Pairing a minibinder with a strand of a Lentzea nuclear transport factor 2 family protein

An exposed protein strand offers backbone hydrogen bonds, but a partner that takes them up must also suit the surrounding side chains. At this site on a nuclear transport factor 2 family protein from Lentzea, acidic, basic and nonpolar groups lay close together along a strand and a neighbouring helix.

Target sequence: MYGMSYDEVMQWFAKWDELAVKGEVEQMADMALFPINTVTDGSATSWDRERFLKEMGAQLGGGGEVKMESVRTPHFINDNLVFVITDGTINGYTVRYGDLLVKVGDEWKFQTMVQGGWA

Starting binder, 67 residues: SRLLVNINPDPSSGRWFANVIVRKGDKTVKPVVYLADESDGLSREEIRRRLLAAAEEVERRFLEENR

Modelled complex:
Amino acid sequence: MYGMSYDEVMQWFAKWDELAVKGEVEQMADMALFPINTVTDGSATSWDRERFLKEMGAQLGGGGEVKMESVRTPHFINDNLVFVITDGTINGYTVRYGDLLVKVGDEWKFQTMVQGGWA
Amino acid sequence: SRLLVNINPDPSSGRWFANVIVRKGDKTVKPVVYLADESDGLSREEIRRRLLAAAEEVERRFLEENR
């Protein structure tokens, strides 16, 4: 049933969001499939785990006030592959992300990050 | 403080809700907020606005209780 996979993906993001708010980058890395692709305007690269920890740790370690509101819309390619569009705001600025998740065994893993204006 | 609000329709009921995370220092709360029946006929933008306002009230109370 397609609703069970939807719930799994939403629970995955709930865990991801909690870890991000807490700055638990090592646990976030455990939720990713390396190498993780990072795609932005005119650029694409892949990060290994070590680079992910460095880049994500720097981004989440800012310590400032954050207000984020978002809606996530999953688009399943099949039962094991989902592209998720996030629409929202961060501190009043409109954002839109794309995230590819891949099911490995029984676990969803973050495999590709798509975000504009990040180079 | 950090406030994160993820807004979703509940696929089983069709009602809208928010997963809210509020963090101040090392304290975190994760309440769920619903606008179920009141969301019928509302635009997506109005639903998001109402759930964000409710989440901001949760943040306000959390910060008062953890001064």

The binder's opening residues paired with the backbone of target Val66, Met68 and Ser70. Its second and third strands met the target helix, while its own helix supplied salt bridges to target Lys67 and Glu69. All complexes were modelled, and all binding outcomes were predictions rather than measurements. Each design was made from the best one so far, called the parent sequence.

1. In this binder, Ile7 to Lys was predicted to reduce binding sharply. Isoleucine had rested against target Glu69 and Val71 while its backbone bonded to Ser70. The variant could not be placed reliably, which suggested that a possible charge pair with Glu69 was a poor substitute for a branched, nonpolar side chain.

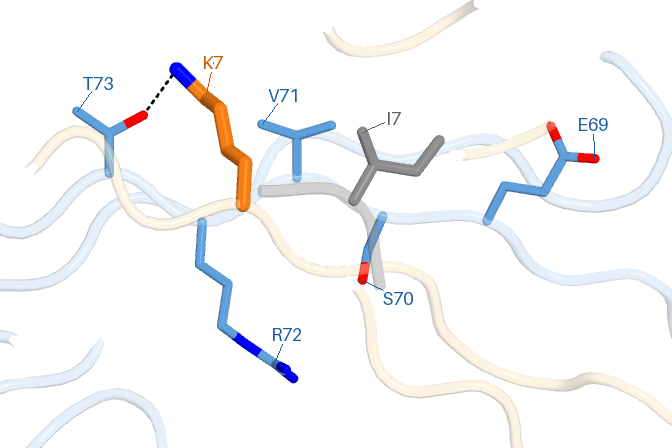
Ile7 to Lys near target Glu69, Ser70 and Val71, with the old side chain gray, the new one orange and target residues blue. Only one of the repeated predictions is pictured each time, with dashes for its possible hydrogen bonds; the discussion ignores those that don't recur across predictions.

2. It seemed that Ile7 to Val with Arg44 to Lys was favorable to predicted binding. Valine, also branched and suited to strands, kept isoleucine's contacts. Binder Arg44 had grazed target Val71 and Thr73, whereas lysine found no steady partner, and binder Pro11 lost its contact with target Tyr6. These changes did not explain the gain. Both edits were carried forward.

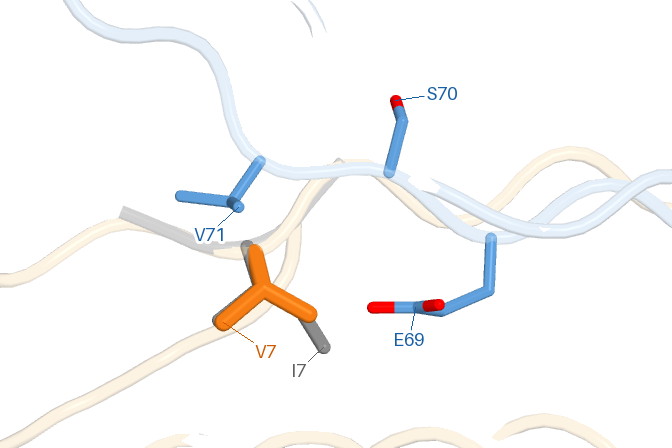
Ile7 to Val beside target Glu69, Ser70 and Val71.

3. The Leu52 to Ile variant was predicted to associate far less readily than the parent sequence. Both side chains reached from the binder helix to target Glu69, so the contacts gave no explanation. Isoleucine branches next to the backbone and may have fitted this helix less comfortably.

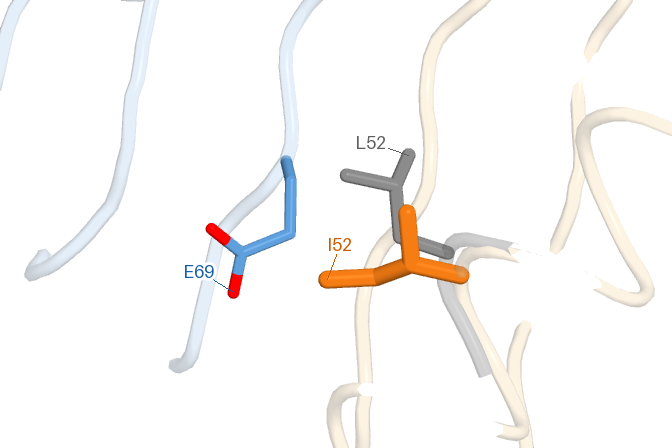
Leu52 to Ile beside target Glu69.

4. For Val5 to Ile with Asn6 to Arg, the computed verdict was much worse binding. In the binder's first strand, Val5 had paired with target Met68 and Ser70 and leaned on Glu69, while Asn6 had hydrogen-bonded to Ser70. No dependable complex emerged. Added bulk may have disturbed the pairing, though neither edit could be singled out.

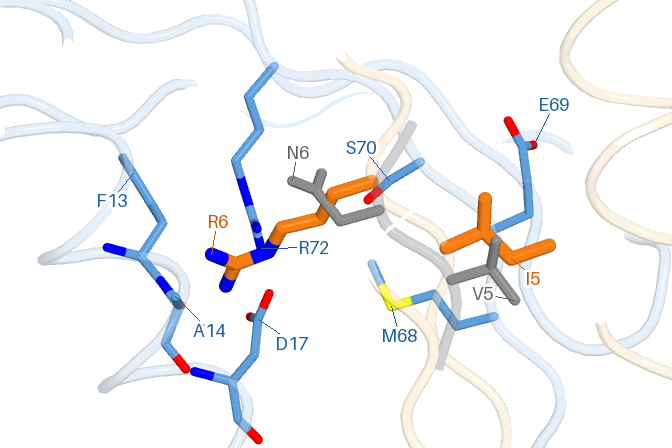
Val5 to Ile and Asn6 to Arg, laid onto the earlier design's pose, near target Asp17, Met68, Glu69 and Ser70.

5. The design carrying Val5 to Ile and Glu59 to Leu greatly underperformed the parent sequence in the predictions. Val5 had sat in the middle of the paired strand, whereas Glu59, on the binder helix, had only brushed target Lys67. The variant's placement was uncertain. Suspicion fell on Ile5, shared with the previous design, but it was never tested alone.

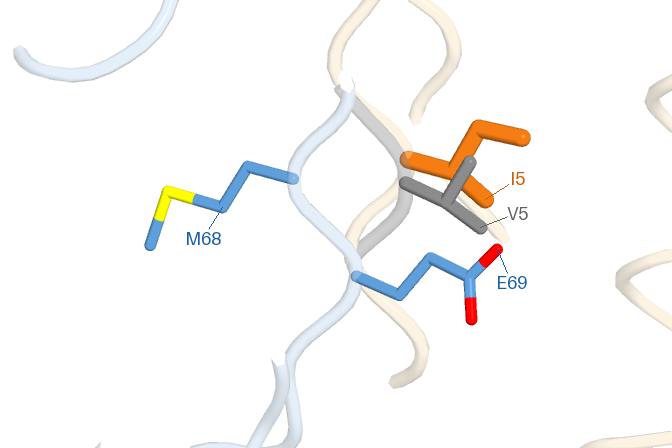
Val5 to Ile beside target Met68 and Glu69.

6. In this binder, Arg2 to Ile greatly reduced modelled binding. Arginine had lain against target Val66 and donated hydrogen bonds to the backbone of Val21 and Leu60. With isoleucine, no convincing arrangement was found. The start of the strand perhaps needed a long, flexible or positively charged side chain.

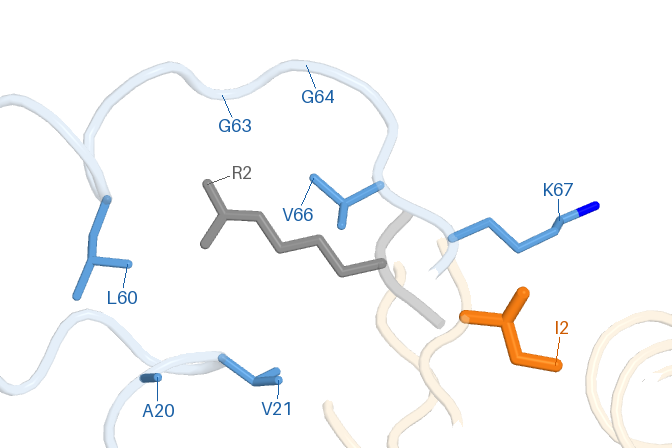
Arg2 to Ile, laid onto the earlier design's pose, near target Val21, Leu60 and Val66.

7. Pro9 to Trp with Leu52 to Tyr seemed largely inconsequential for predicted binding, and neither was kept. Proline had skimmed target Tyr6, and tryptophan made no lasting contact. Tyrosine preserved the packing against target Glu69, so position 52 apparently had room for a ring. Elsewhere, binder Asn8 gained a hydrogen bond to target Tyr6, while binder Glu56 lost its salt bridge to target Lys67.

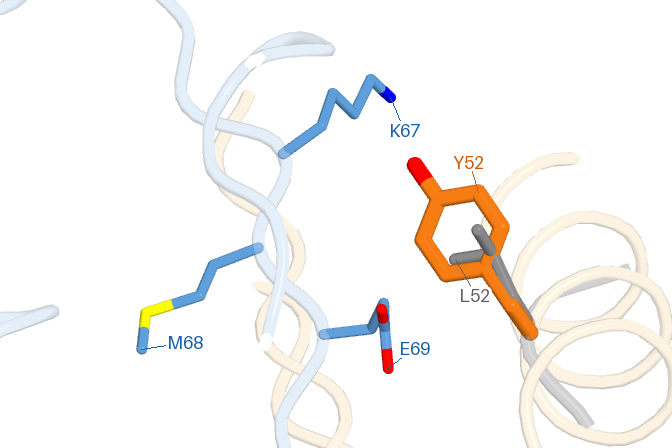
Leu52 to Tyr near target Lys67, Met68 and Glu69.

8. With Ser1 to Asn and Arg48 to Tyr, the binder was expected to associate far less readily. Ser1 had paired with the backbone of target Val66. Arg48, on the binder helix, had covered target Glu69 and Val71 and formed a salt bridge with the former. The variant had no trustworthy placement. Losing that charge pair was a plausible cause, although Asn1 may have contributed.

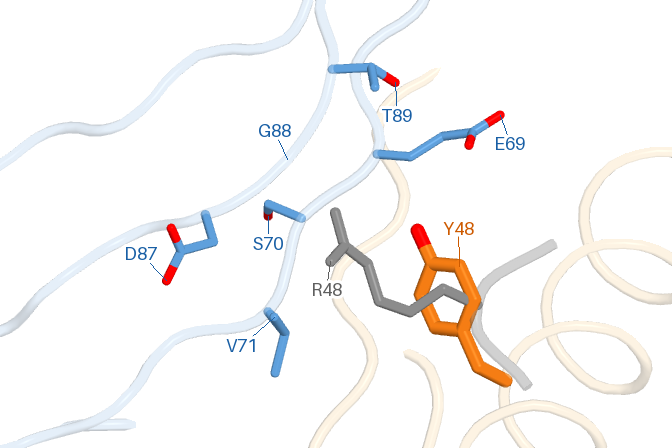
Arg48 to Tyr near target Glu69, Val71 and Asp87.

9. For Asn8 to Glu with Arg23 to Glu, predicted binding held roughly steady, and the parent sequence stayed. Glu8 rested on target Met10, which asparagine had hardly reached, while Glu23 kept target Val21 but released Lys22. Binder Asn6 traded its bond to the target Ser70 backbone for one to Arg72, binder Arg2 lost target Leu60, and binder Leu52 gained target Lys67. Gains and losses may have cancelled.

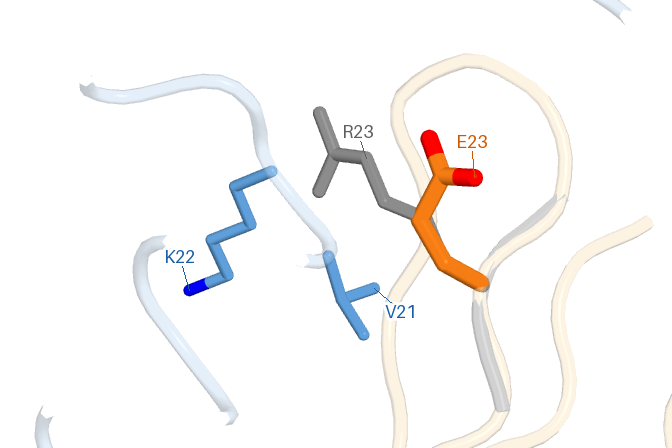
Arg23 to Glu beside target Val21 and Lys22.

10. The Ser1 to Asp design fell far short of the parent sequence in computed binding. The backbone bond to target Val66 survived, but the new carboxylate sat close to target Glu65. Repulsion between the two negative charges was the likely cost.

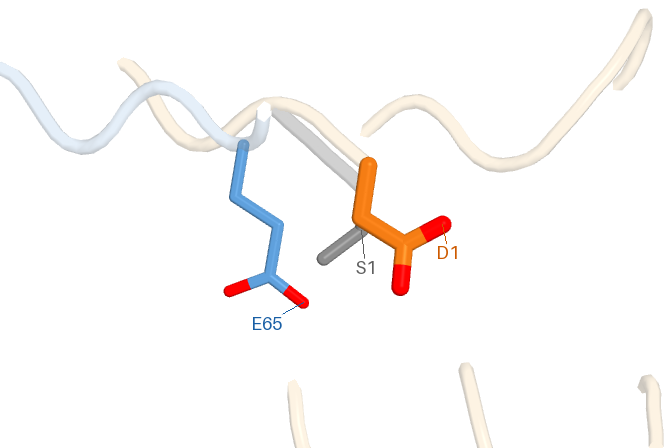
Ser1 to Asp beside target Glu65.

11. In this binder, Val5 to Lys with Asn6 to Thr lowered predicted binding steeply. The original pair had held target Met68, Glu69 and Ser70, and the variant could not be positioned with confidence. Lysine might have attracted Glu69, and threonine generally suits strands, but those tendencies apparently did not replace the original packing and hydrogen bonds.

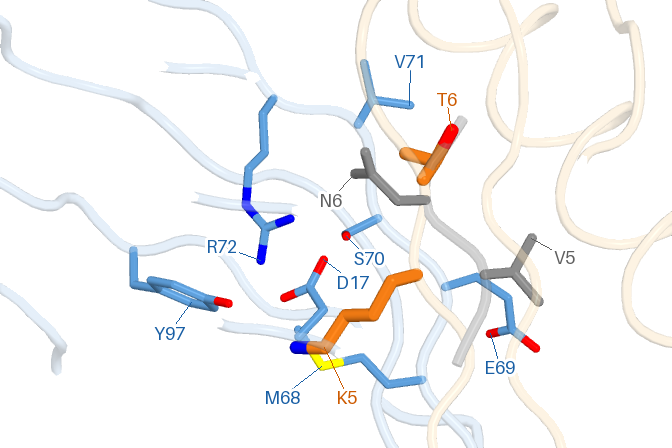
Val5 to Lys and Asn6 to Thr near target Met68, Glu69, Ser70 and Arg72.

12. It seemed that Asn6 to Ile, placed in the parent sequence, was unfavorable to modelled binding. The amide had hydrogen-bonded to both the backbone and the side chain of target Ser70. Isoleucine made only glancing contact with target Asp17, Ser70 and Arg72, probably because a hydrocarbon had little to offer such polar neighbours.

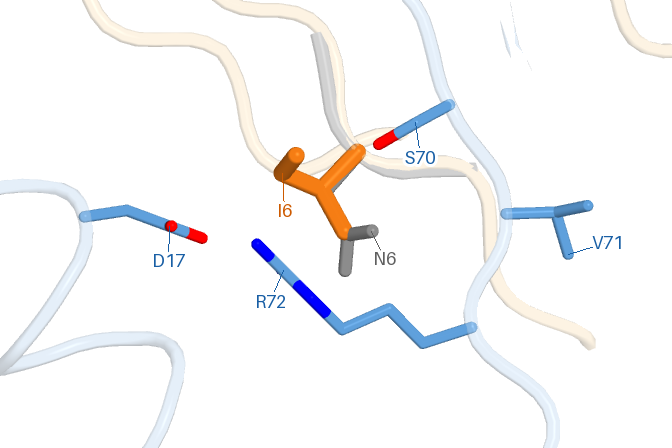
Asn6 to Ile among target Asp17, Ser70 and Arg72.

13. The Pro9 to Ser variant was predicted to associate more readily, and it became the parent sequence. Proline had only grazed target Tyr6 and serine had no consistent partner, so direct contacts did not account for the gain. Serine restored a backbone NH and removed the ring's constraint, which may have relaxed the end of the binder's first strand.

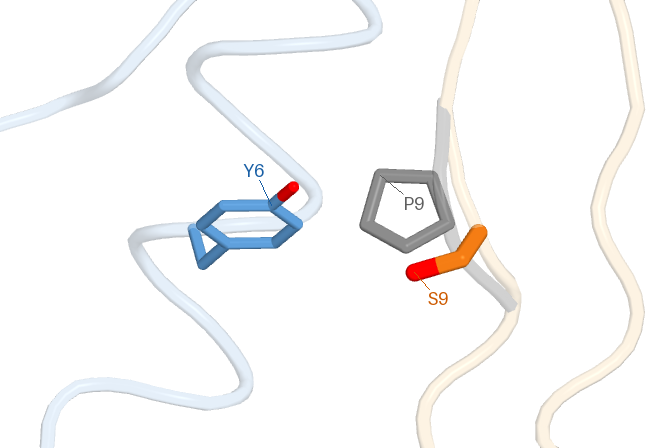
Pro9 to Ser near target Tyr6.

14. For Asn6 to Arg with Thr28 to Ser, the computed verdict was much weaker binding. Arginine hydrogen-bonded to target Ser70 and formed a salt bridge with Asp17, but it also approached the positive Arg72. Ser28 lost threonine's contact with target Lys22. Binder Val7 lost its packing on target Glu69 and Val71, and binder Arg48 its bond to target Asp87. New bonds from binder Arg23 to the target helix backbone apparently did not compensate.

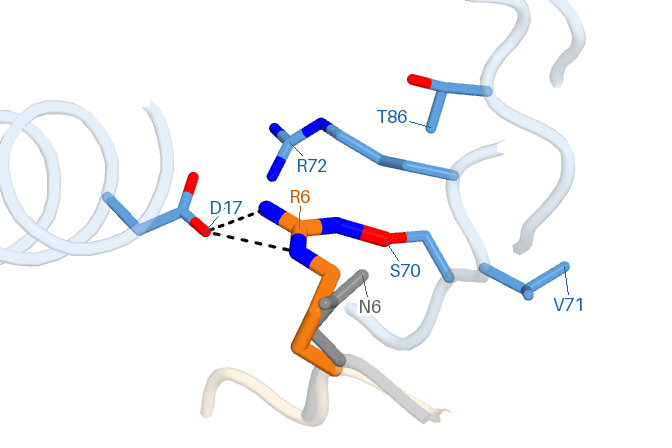
Asn6 to Arg among target Asp17, Ser70 and Arg72.

15. The design carrying Arg2 to Lys and Lys44 to Arg outperformed the parent sequence in predicted binding, and both edits were kept. Lys2 lay against target Val21 and Val66 without arginine's hydrogen bonds, suggesting that length and charge mattered more than those bonds. Lys44 had by then settled against target Val71, which the restored arginine scarcely touched. The credit could not be divided between the edits.

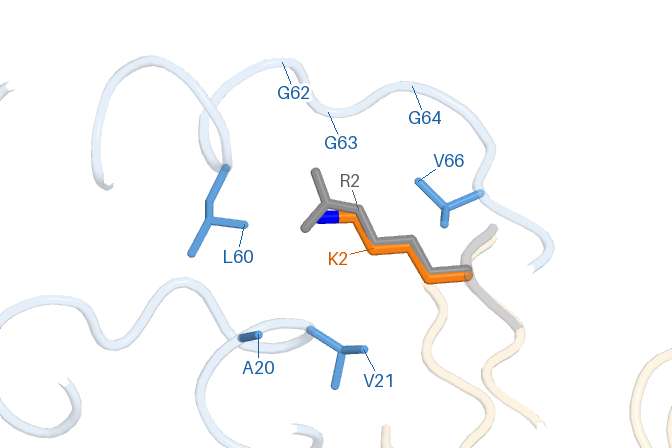
Arg2 to Lys near target Val21, Leu60 and Val66.

16. In this binder, Asn6 to Leu with Glu56 to Asp was predicted to cut binding severely. Asn6 had bonded to the backbone of target Ser70, and Glu56 had formed a salt bridge with target Lys67. No reliable complex was obtained. Leucine's side chain could not make that hydrogen bond, and the shorter aspartate may have fallen short of the lysine.

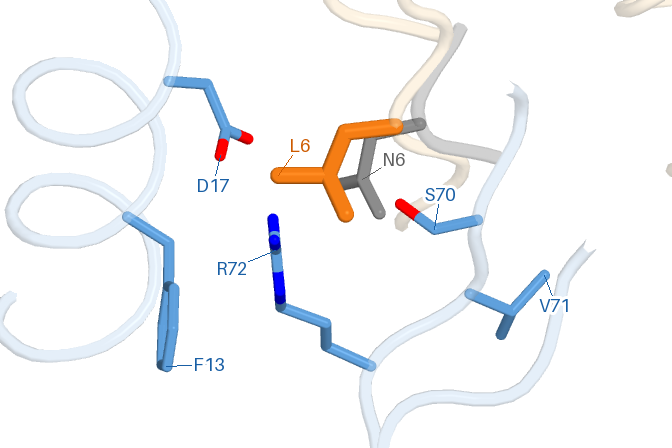
Asn6 to Leu near target Asp17, Ser70 and Arg72.

17. Ser1 to Asp with Asn6 to Arg seemed strongly unfavorable to modelled binding. Asp1 kept the backbone bond to target Val66. Arg6 exchanged a bond to the target Ser70 backbone for one to its side chain, and again paired with Asp17 while crowding Arg72. Binder Leu4 and Arg23 gained contacts with target Met68 and Val21, respectively. Asp1 had already been costly alone, so arginine's share remained uncertain.

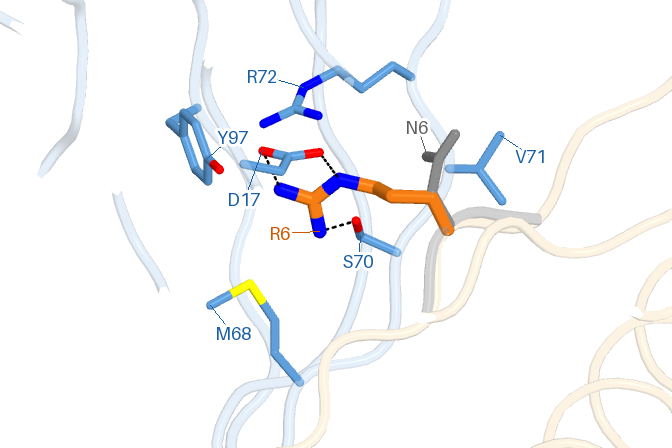
Asn6 to Arg near target Asp17, Met68, Ser70 and Arg72.

Design 15 was the best overall, with a confidently modelled interface and far better predicted binding than the start. It carried Arg2 to Lys, Ile7 to Val and Pro9 to Ser, position 44 having returned to arginine.

Final sequence: SKLLVNVNSDPSSGRWFANVIVRKGDKTVKPVVYLADESDGLSREEIRRRLLAAAEEVERRFLEENR

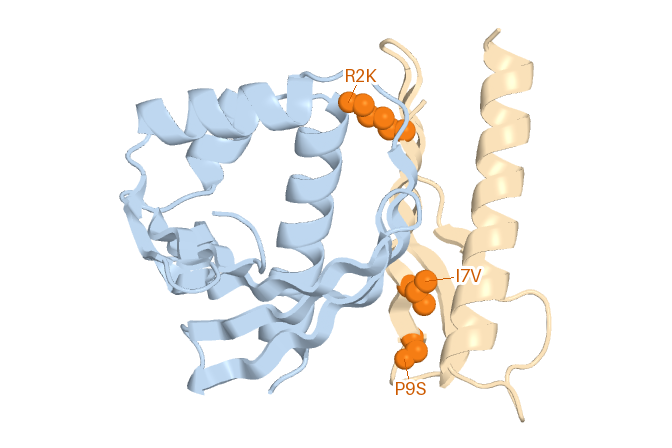
The whole final complex, with the target pale blue, the binder pale orange and the side chains that differ from the start as orange spheres.

The predictions favored a binder whose positions 1, 3, 5 and 7 paired with the backbone of target Val66, Met68 and Ser70. Along that stretch they preferred serine at 1, a long positive side chain at 2, asparagine at 6 to bond with target Ser70, and compact nonpolar residues at 5 and 7. Serine was preferred to proline at 9. In support, binder Leu4 and Ile21 covered the target helix around Val21, while binder Lys30, Arg48 and Glu56 met opposite charges on target Glu18, Glu69 and Lys67.

The clearest things to avoid, each tested alone, were aspartate at 1, lysine at 7, and isoleucine at 2, 6 or 52. Paired edits also cautioned against larger residues at 5, arginine at 6 and loss of the positive charge at 48. In these models, preserving the paired strand and suiting its neighbouring charges appeared to matter more than adding contacts.